A tryptophan sits on a helix among tyrosine, leucine and isoleucine side chains, with charged residues and a loop nearby. This is the site on a bacterial DUF4326 domain-containing protein that our 88-residue helical minibinder addresses.

Target: MHKRVHFNRYEGQRMPENSALVTRQTRYGNPFTVEEFGREEALRLFKIYLDWAIKWKLLDLDPLAGKDLACNCHLNEACHADILLAKINELKTN

Starting binder: GKEAEKEFDRLWKKYTKLLKKLLGSEDYEDVELDNGAKKIVKKLVKKHKKAMIKEFGEEVEFKSEKQEIAFLLYLSILKYLKEQKKNQ

That tryptophan is the target's Trp52. All structures here are computed, and every verdict on binding comes from a predicted score, not an experiment. Substitutions are always in the binder, and each candidate is built on and compared with the current lead, initially the starting design.

## Candidate 1

What does Lys13→Asn/Phe62→Ile do? Lys13, in the first helix, touches target Gln25, while Phe62, in a loop, rests against target Leu45.

Prediction: Affinity falls sharply, and the model cannot place the binder reliably. Both side chains shrink, so either may no longer reach its partner.

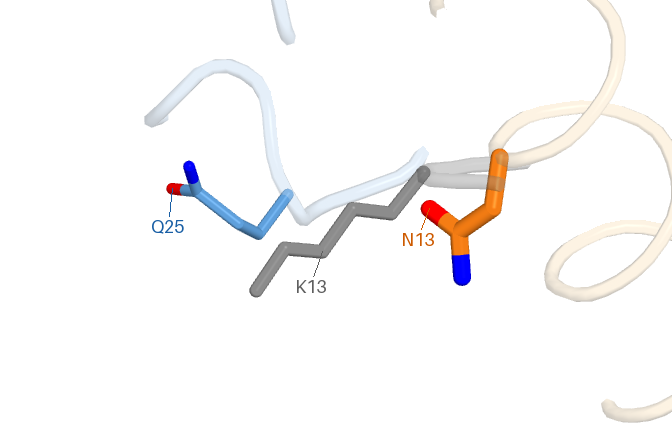
Lys13→Asn beside target Gln25, with the old side chain gray, the new one orange and the target blue. Here and below, any dashes link polar atoms that lie close in one sampled model; only those that persist from model to model count as bonds in the text.

## Candidate 2

How does Glu58→Gln/Phe71→Tyr/Lys85→Arg fare? Glu58 grazes target Trp52, and Lys85 lies near the like-charged target Arg27. Phe71, in the third helix, nestles among target Phe32, Ile48, Tyr49 and Trp52.

Prediction: The modelled interface deteriorates badly, leaving no dependable pose. Burying a hydroxyl in a greasy pocket is one plausible cost.

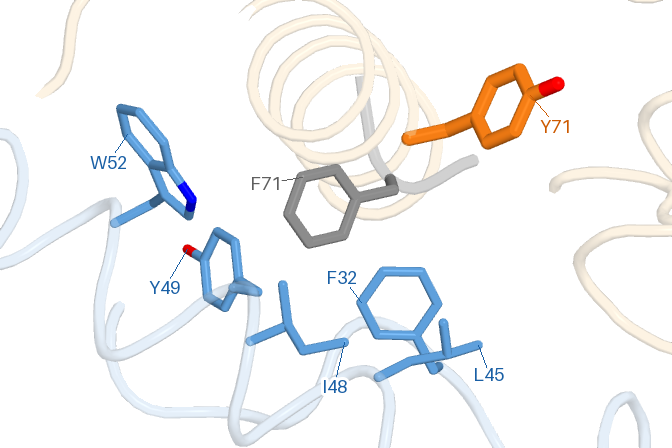
Phe71→Tyr among target Phe32, Leu45, Ile48, Tyr49 and Trp52.

## Candidate 3

What about Asp9→Glu/Gln67→Glu/Tyr74→Pro? Asp9 forms a salt bridge with target Arg27, Gln67 hydrogen-bonds to target Glu41 and Arg44, and Tyr74 covers target Pro31 and Phe32.

Prediction: Affinity decreases greatly, and the binder's position becomes uncertain. Proline may break the third helix, and Glu67 would face another acid.

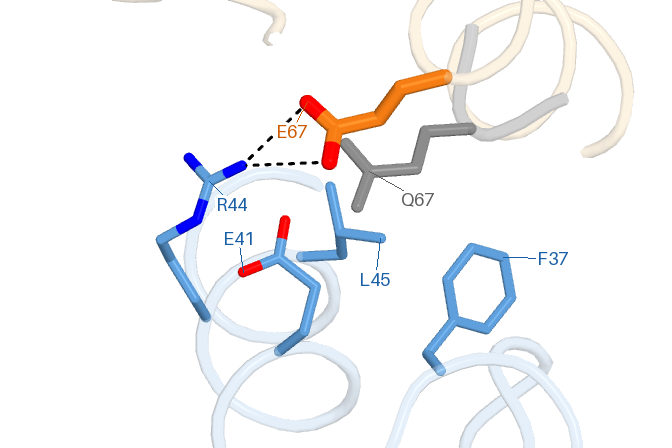
Gln67→Glu near target Phe37, Glu41, Arg44 and Leu45.

## Candidate 4

Where does Phe8→Gln/Asp9→Ser/Leu75→Met lead? Phe8 and Asp9 both engage target Arg27, while Leu75 meets target Tyr49, Trp52 and Ala53.

Prediction: Affinity rises, and this becomes the current lead. Gln8 and Ser9 make no lasting target contact, and Met75 touches Tyr49 and Trp52. The binder shifts, its Arg10 and Lys14 now forming salt bridges with target Glu36. Releasing Arg27 may allow a better seating, though no substitution is tested alone.

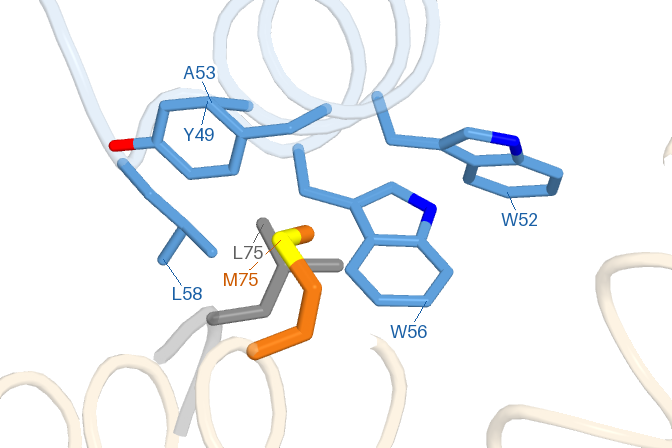
Leu75→Met with target Tyr49, Trp52, Ala53, Trp56 and Leu58.

## Candidate 5

What follows from Glu55→Gln/Glu61→Asp/Phe71→Val? Glu55 pairs with target Lys55, the backbone of Glu61 hydrogen-bonds to target Arg44, and Phe71 occupies the pocket beside target Phe32.

Prediction: The trio is expected to destabilize the complex severely, and no trustworthy structure emerges. Valine probably underfills the pocket, and Gln55 cannot form a salt bridge.

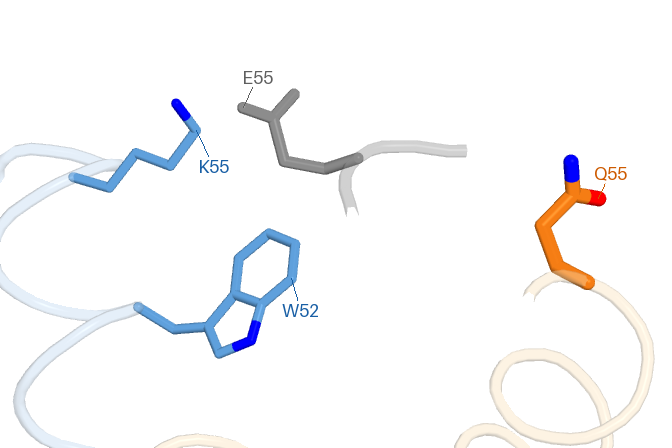
Glu55→Gln, overlaid on the earlier pose, by target Trp52 and Lys55.

## Candidate 6

How does Ala51→Glu/Phe71→Met compare? Ala51, in the second helix, only brushes target Trp52 and Trp56. Phe71 contacts target Phe32, Ile48 and Tyr49.

Prediction: The modelled interface improves, and this candidate takes over as the current lead. Glu51 lies against target Trp56, and Met71 extends the pocket contacts to target Leu45 and Trp52. Binder Glu55 trades its salt bridge for a hydrogen bond to Trp56. Fuller coverage of the tryptophans may explain the gain.

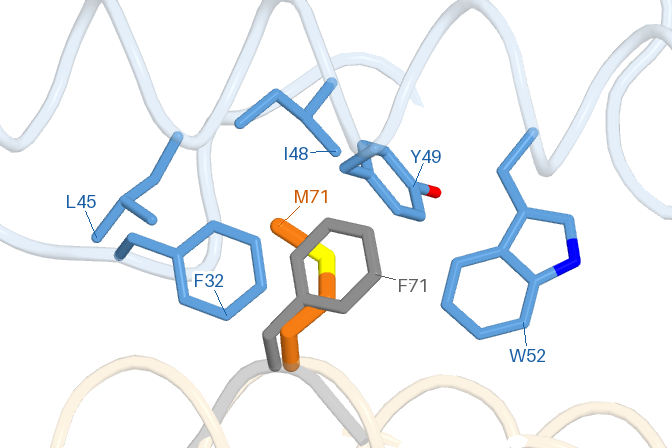
Phe71→Met among target Phe32, Leu45, Ile48, Tyr49 and Trp52.

## Candidate 7

What happens with Val60→Pro/Met75→Leu? Val60, in the loop, touches target Ile48, and Met75 sits against target Tyr49, Trp52 and Ala53.

Prediction: This pair is far inferior by the score. Leu75 keeps those partners and adds target Trp56, but Pro60 has no persistent contact, and binder Glu55 loses its hydrogen bond. Proline may constrain the loop awkwardly.

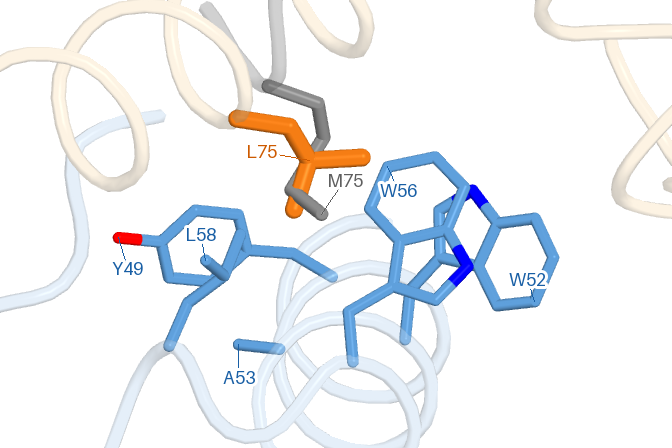
Met75→Leu with target Tyr49, Trp52, Ala53, Trp56 and Leu58.

## Candidate 8

What is the effect of Asn35→Asp/Met71→Phe/Met75→Leu? Asn35, in the second helix, makes no regular target contact, while both methionines touch target Tyr49 and Trp52.

Prediction: Affinity falls steeply, with no convincing placement of the binder. The contacts offer little explanation, since Phe71 and Leu75 both fitted the starting design.

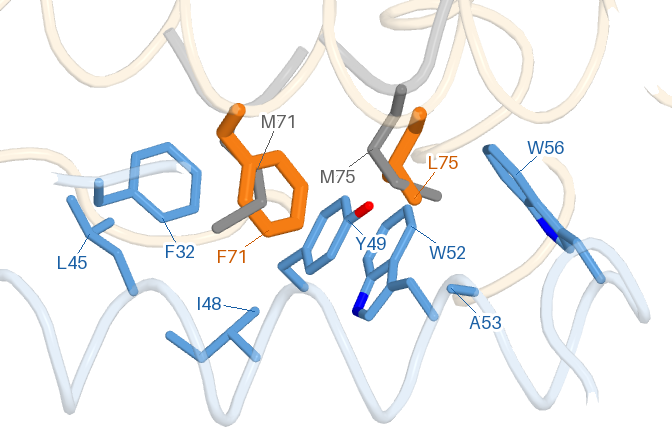
Met71→Phe/Met75→Leu near target Phe32, Tyr49, Trp52 and their neighbors.

## Candidate 9

And Val60→Pro/Met71→Phe? Both original residues touch target Ile48, with Met71 also spanning target Phe32, Leu45, Tyr49 and Trp52.

Prediction: A large decrease in affinity follows. Pro60 reaches Ile48 and Trp52, while Phe71 misses Leu45. Binder Leu18 and Leu22 lose contacts with the target's loop, so the proline may disturb the fit well beyond its own position.

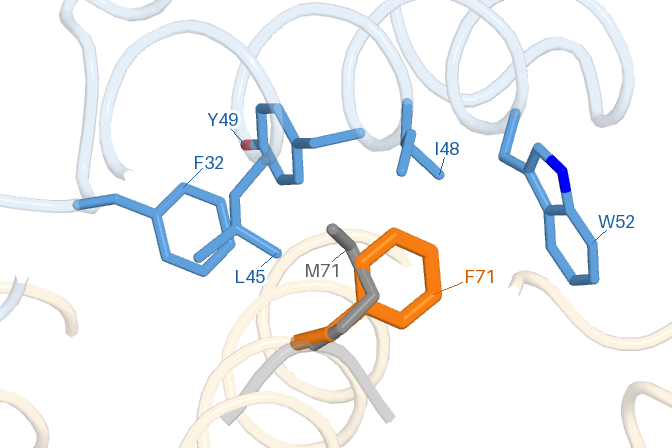
Met71→Phe among target Phe32, Leu45, Ile48, Tyr49 and Trp52.

## Candidate 10

What comes of Glu61→Leu/Lys66→Met? Glu61 holds target Arg44 through its backbone, and Lys66 forms both a salt bridge and a hydrogen bond with target Glu36.

Prediction: The modelled interface deteriorates markedly, and the pose is unresolved. Methionine cannot replace lysine's charge, and leucine may suit this polar edge poorly.

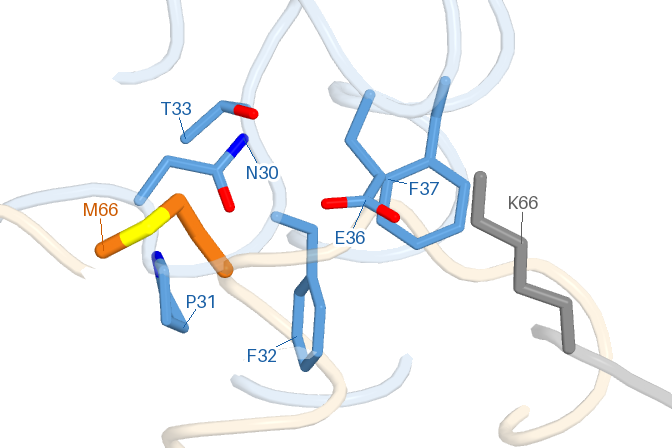
Lys66→Met, overlaid on the earlier pose, near target Phe32, Thr33, Glu36 and Phe37.

## Candidate 11

How does Ser9→Asp/Val60→Pro/Met75→Leu turn out? Ser9 has no stable partner, Val60 meets target Ile48, and Met75 lies by target Tyr49, Trp52 and Ala53.

Prediction: Affinity drops a long way. Pro60 adds target Trp52, and Leu75 adds target Leu58. Asp9 regains target Arg27 as the binder shifts, and binder Arg10 and Lys14 lose target Glu36. The two sets of salt bridges appear to compete.

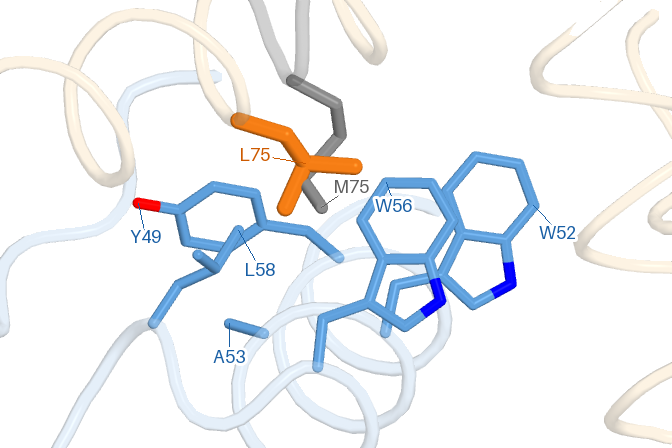
Met75→Leu beside target Tyr49, Trp52, Ala53, Trp56 and Leu58.

## Candidate 12

What do the aromatics of Glu55→Phe/Phe62→Trp bring? Glu55 hydrogen-bonds to target Trp56, and Phe62 leans on target Leu45.

Prediction: They are expected to destabilize the complex strongly, and the model settles on no reliable arrangement. Phe55 cannot keep the hydrogen bond, and Trp62 may crowd the loop.

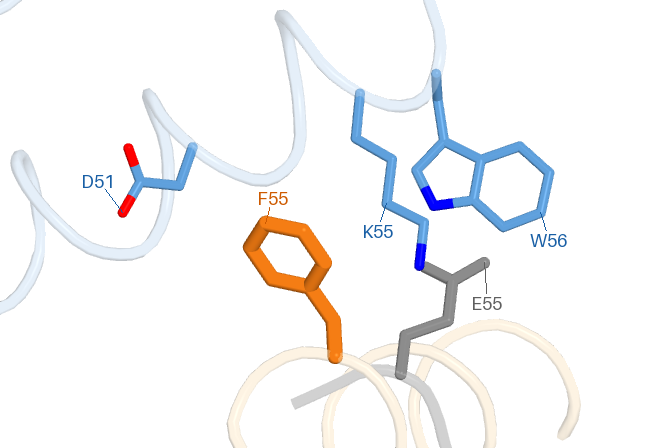
Glu55→Phe near target Asp51, Lys55 and Trp56.

## Candidate 13

Where does Gln8→Phe/Met71→Phe/Met75→Leu land? Gln8 has no consistent target contact, while the methionines share target Tyr49 and Trp52.

Prediction: Affinity is about unchanged, and the current lead stays. Phe8 finds no steady partner either, Phe71 contacts target Phe32, Ile48 and Tyr49, and Leu75 meets target Tyr49, Trp52 and Trp56. The methionines therefore seem replaceable, which casts suspicion on Asp35 in candidate 8.

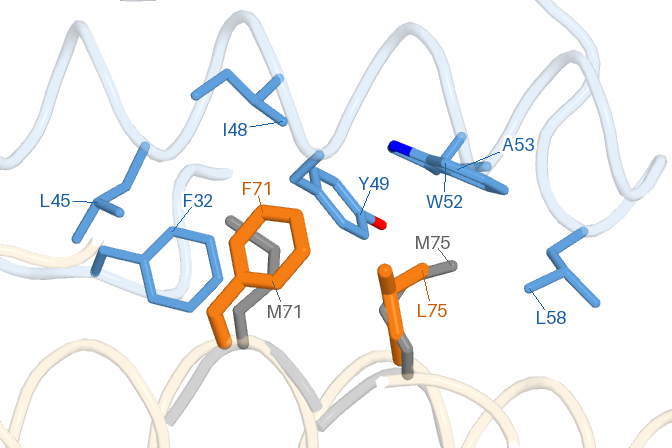
Met71→Phe/Met75→Leu near target Phe32, Ile48, Tyr49, Trp52 and surrounding residues.

## Candidate 14

How about Leu22→Ser/Lys63→Tyr? Leu22 rests on target Gln25 and Thr26. Lys63 forms a salt bridge with target Glu41, close to target Arg44.

Prediction: The result is much inferior by the score and lacks a credible pose. Serine probably gives up packing, and tyrosine cannot supply the positive charge.

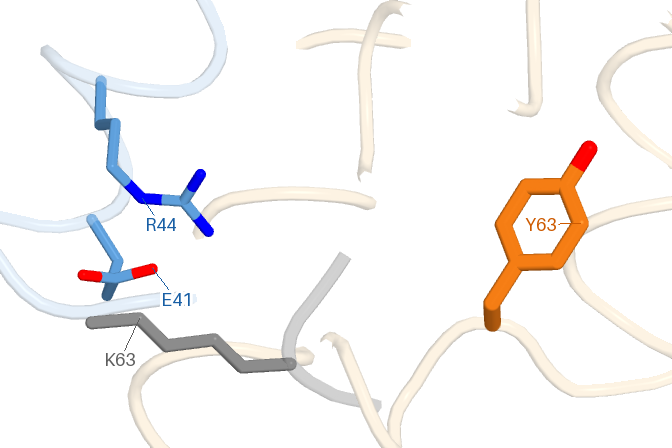
Lys63→Tyr, overlaid on the earlier pose, by target Glu41 and Arg44.

## Candidate 15

What does Ser9→Asp/Val60→Pro yield? Ser9 holds nothing on the target, and Val60 sits against target Ile48.

Prediction: Affinity decreases substantially. Pro60 touches target Ile48 and Trp52. Asp9 again pairs with target Arg27, while the bridges from binder Arg10 and Lys14 to target Glu36 vanish. That exchange may be costly, but Pro60 also accompanies large losses without it.

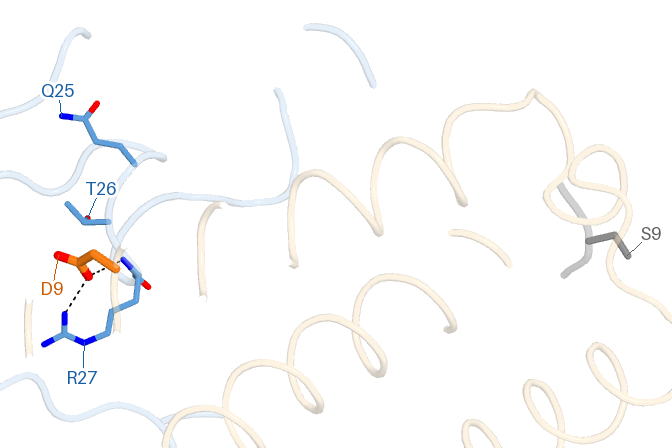
Ser9→Asp by target Gln25, Thr26 and Arg27, with the old binder overlaid on the new pose.

## Candidate 16

How does the site take Lys63→Glu/Gln67→Glu/Ala70→Val? Lys63 and Gln67 both engage target Glu41 and Arg44, and Ala70 abuts target Phe32.

Prediction: The modelled interface deteriorates severely, with the binder's location in doubt. The new acids probably repel Glu41, and valine may be too bulky against Phe32.

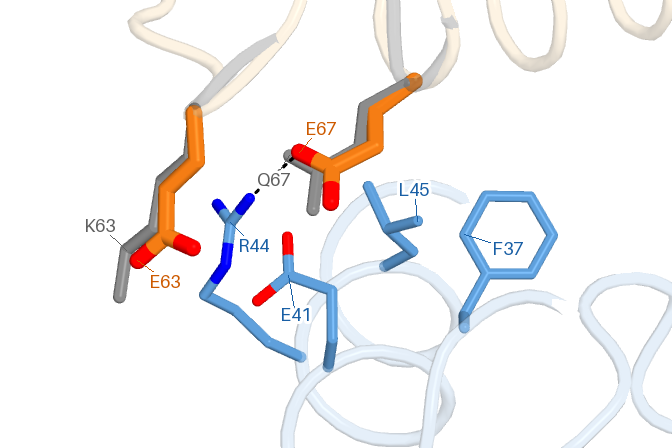
Lys63→Glu/Gln67→Glu near target Phe37, Glu41, Arg44 and Leu45.

## Candidate 17

What results from Gln8→Phe/Met75→Leu? Gln8 lacks a regular partner, and Met75 contacts target Tyr49, Trp52 and Ala53.

Prediction: Affinity holds roughly level, so the current lead is kept. Phe8 stays unengaged, and Leu75 adds target Trp56. Candidate 13 differs only by Phe71 and is also level, suggesting that position 71 accepts either residue. By elimination, Ser9 and Glu51 look like the likelier sources of the earlier gains.

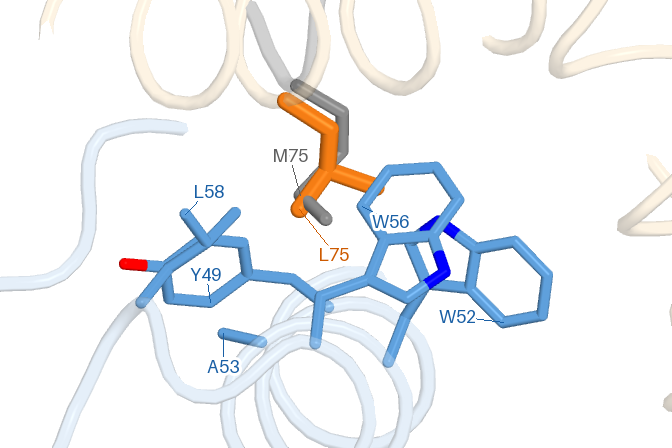
Met75→Leu among target Tyr49, Trp52, Ala53, Trp56 and Leu58.

## Candidate 18

What does Phe62→Val/Tyr74→Ile/Met75→Ile change? Phe62 touches target Leu45, Tyr74 spans target Pro31, Phe32 and Tyr49, and Met75 adjoins target Trp52.

Prediction: Affinity falls heavily, and no firm pose is found. All three replacements branch close to the backbone and may lack the reach to cover this surface.

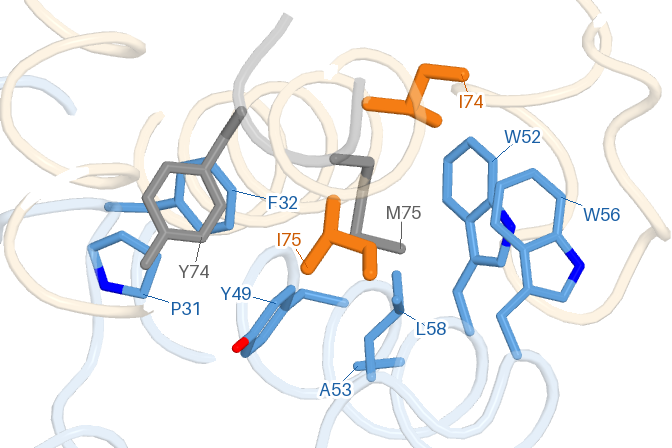
Tyr74→Ile/Met75→Ile, overlaid on the earlier pose, near target Pro31, Phe32, Tyr49 and Trp52.

## Candidate 19

How does Glu55→Gly/Lys63→Arg/Lys79→Glu perform? Glu55 hydrogen-bonds to target Trp56, Lys63 pairs with target Glu41, and Lys79 lies along target Leu58.

Prediction: The combination is expected to destabilize the complex greatly, leaving its geometry uncertain. Glycine removes the hydrogen-bonding side chain and may loosen the second helix, while Arg63 could crowd target Arg44.

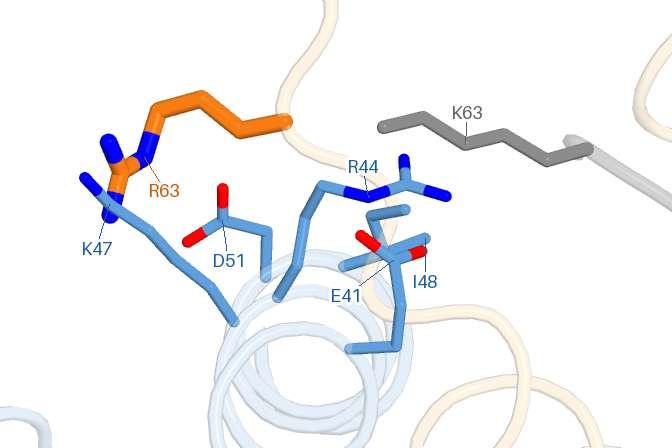
Lys63→Arg, overlaid on the earlier pose, near target Glu41, Arg44 and Lys47.

## What this target wants

Candidate 6 is the best design overall, carrying Phe8→Gln/Asp9→Ser/Ala51→Glu/Phe71→Met/Leu75→Met. Its interface is modelled with confidence, and its predicted affinity is far above that of the start.

Final binder: GKEAEKEQSRLWKKYTKLLKKLLGSEDYEDVELDNGAKKIVKKLVKKHKKEMIKEFGEEVEFKSEKQEIAMLLYMSILKYLKEQKKNQ

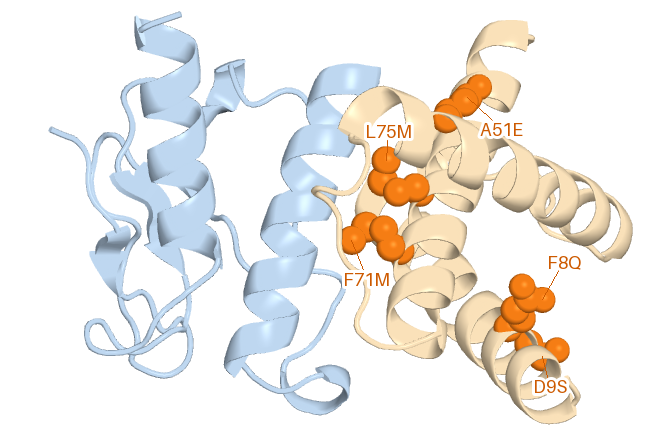
The final complex, with the target pale blue, the binder pale orange and the substituted side chains as orange spheres.

The predictions favor a hydrophobic third helix against target Phe32, Ile48, Tyr49 and Trp52, with methionine or phenylalanine at binder position 71 and methionine or leucine at 75. The best designs also keep small Ala70 and aromatic Tyr74, along with Val60 and Phe62 in the loop.

Around that core, they favor binder Glu51 and Glu55 beside target Trp56, and Lys63 and Gln67 facing target Glu41. Target Glu36 is met by positive charges from binder Arg10, Lys14 and Lys66. Serine at binder position 9 goes with this arrangement, whereas aspartate goes with the apparently less favorable grip on target Arg27.

The predictions disfavor proline at binder positions 60 and 74, acids facing target Glu41, tyrosine or valine at 71, and replacing Phe62. Each of these was tried only alongside other substitutions, so the blame remains an inference.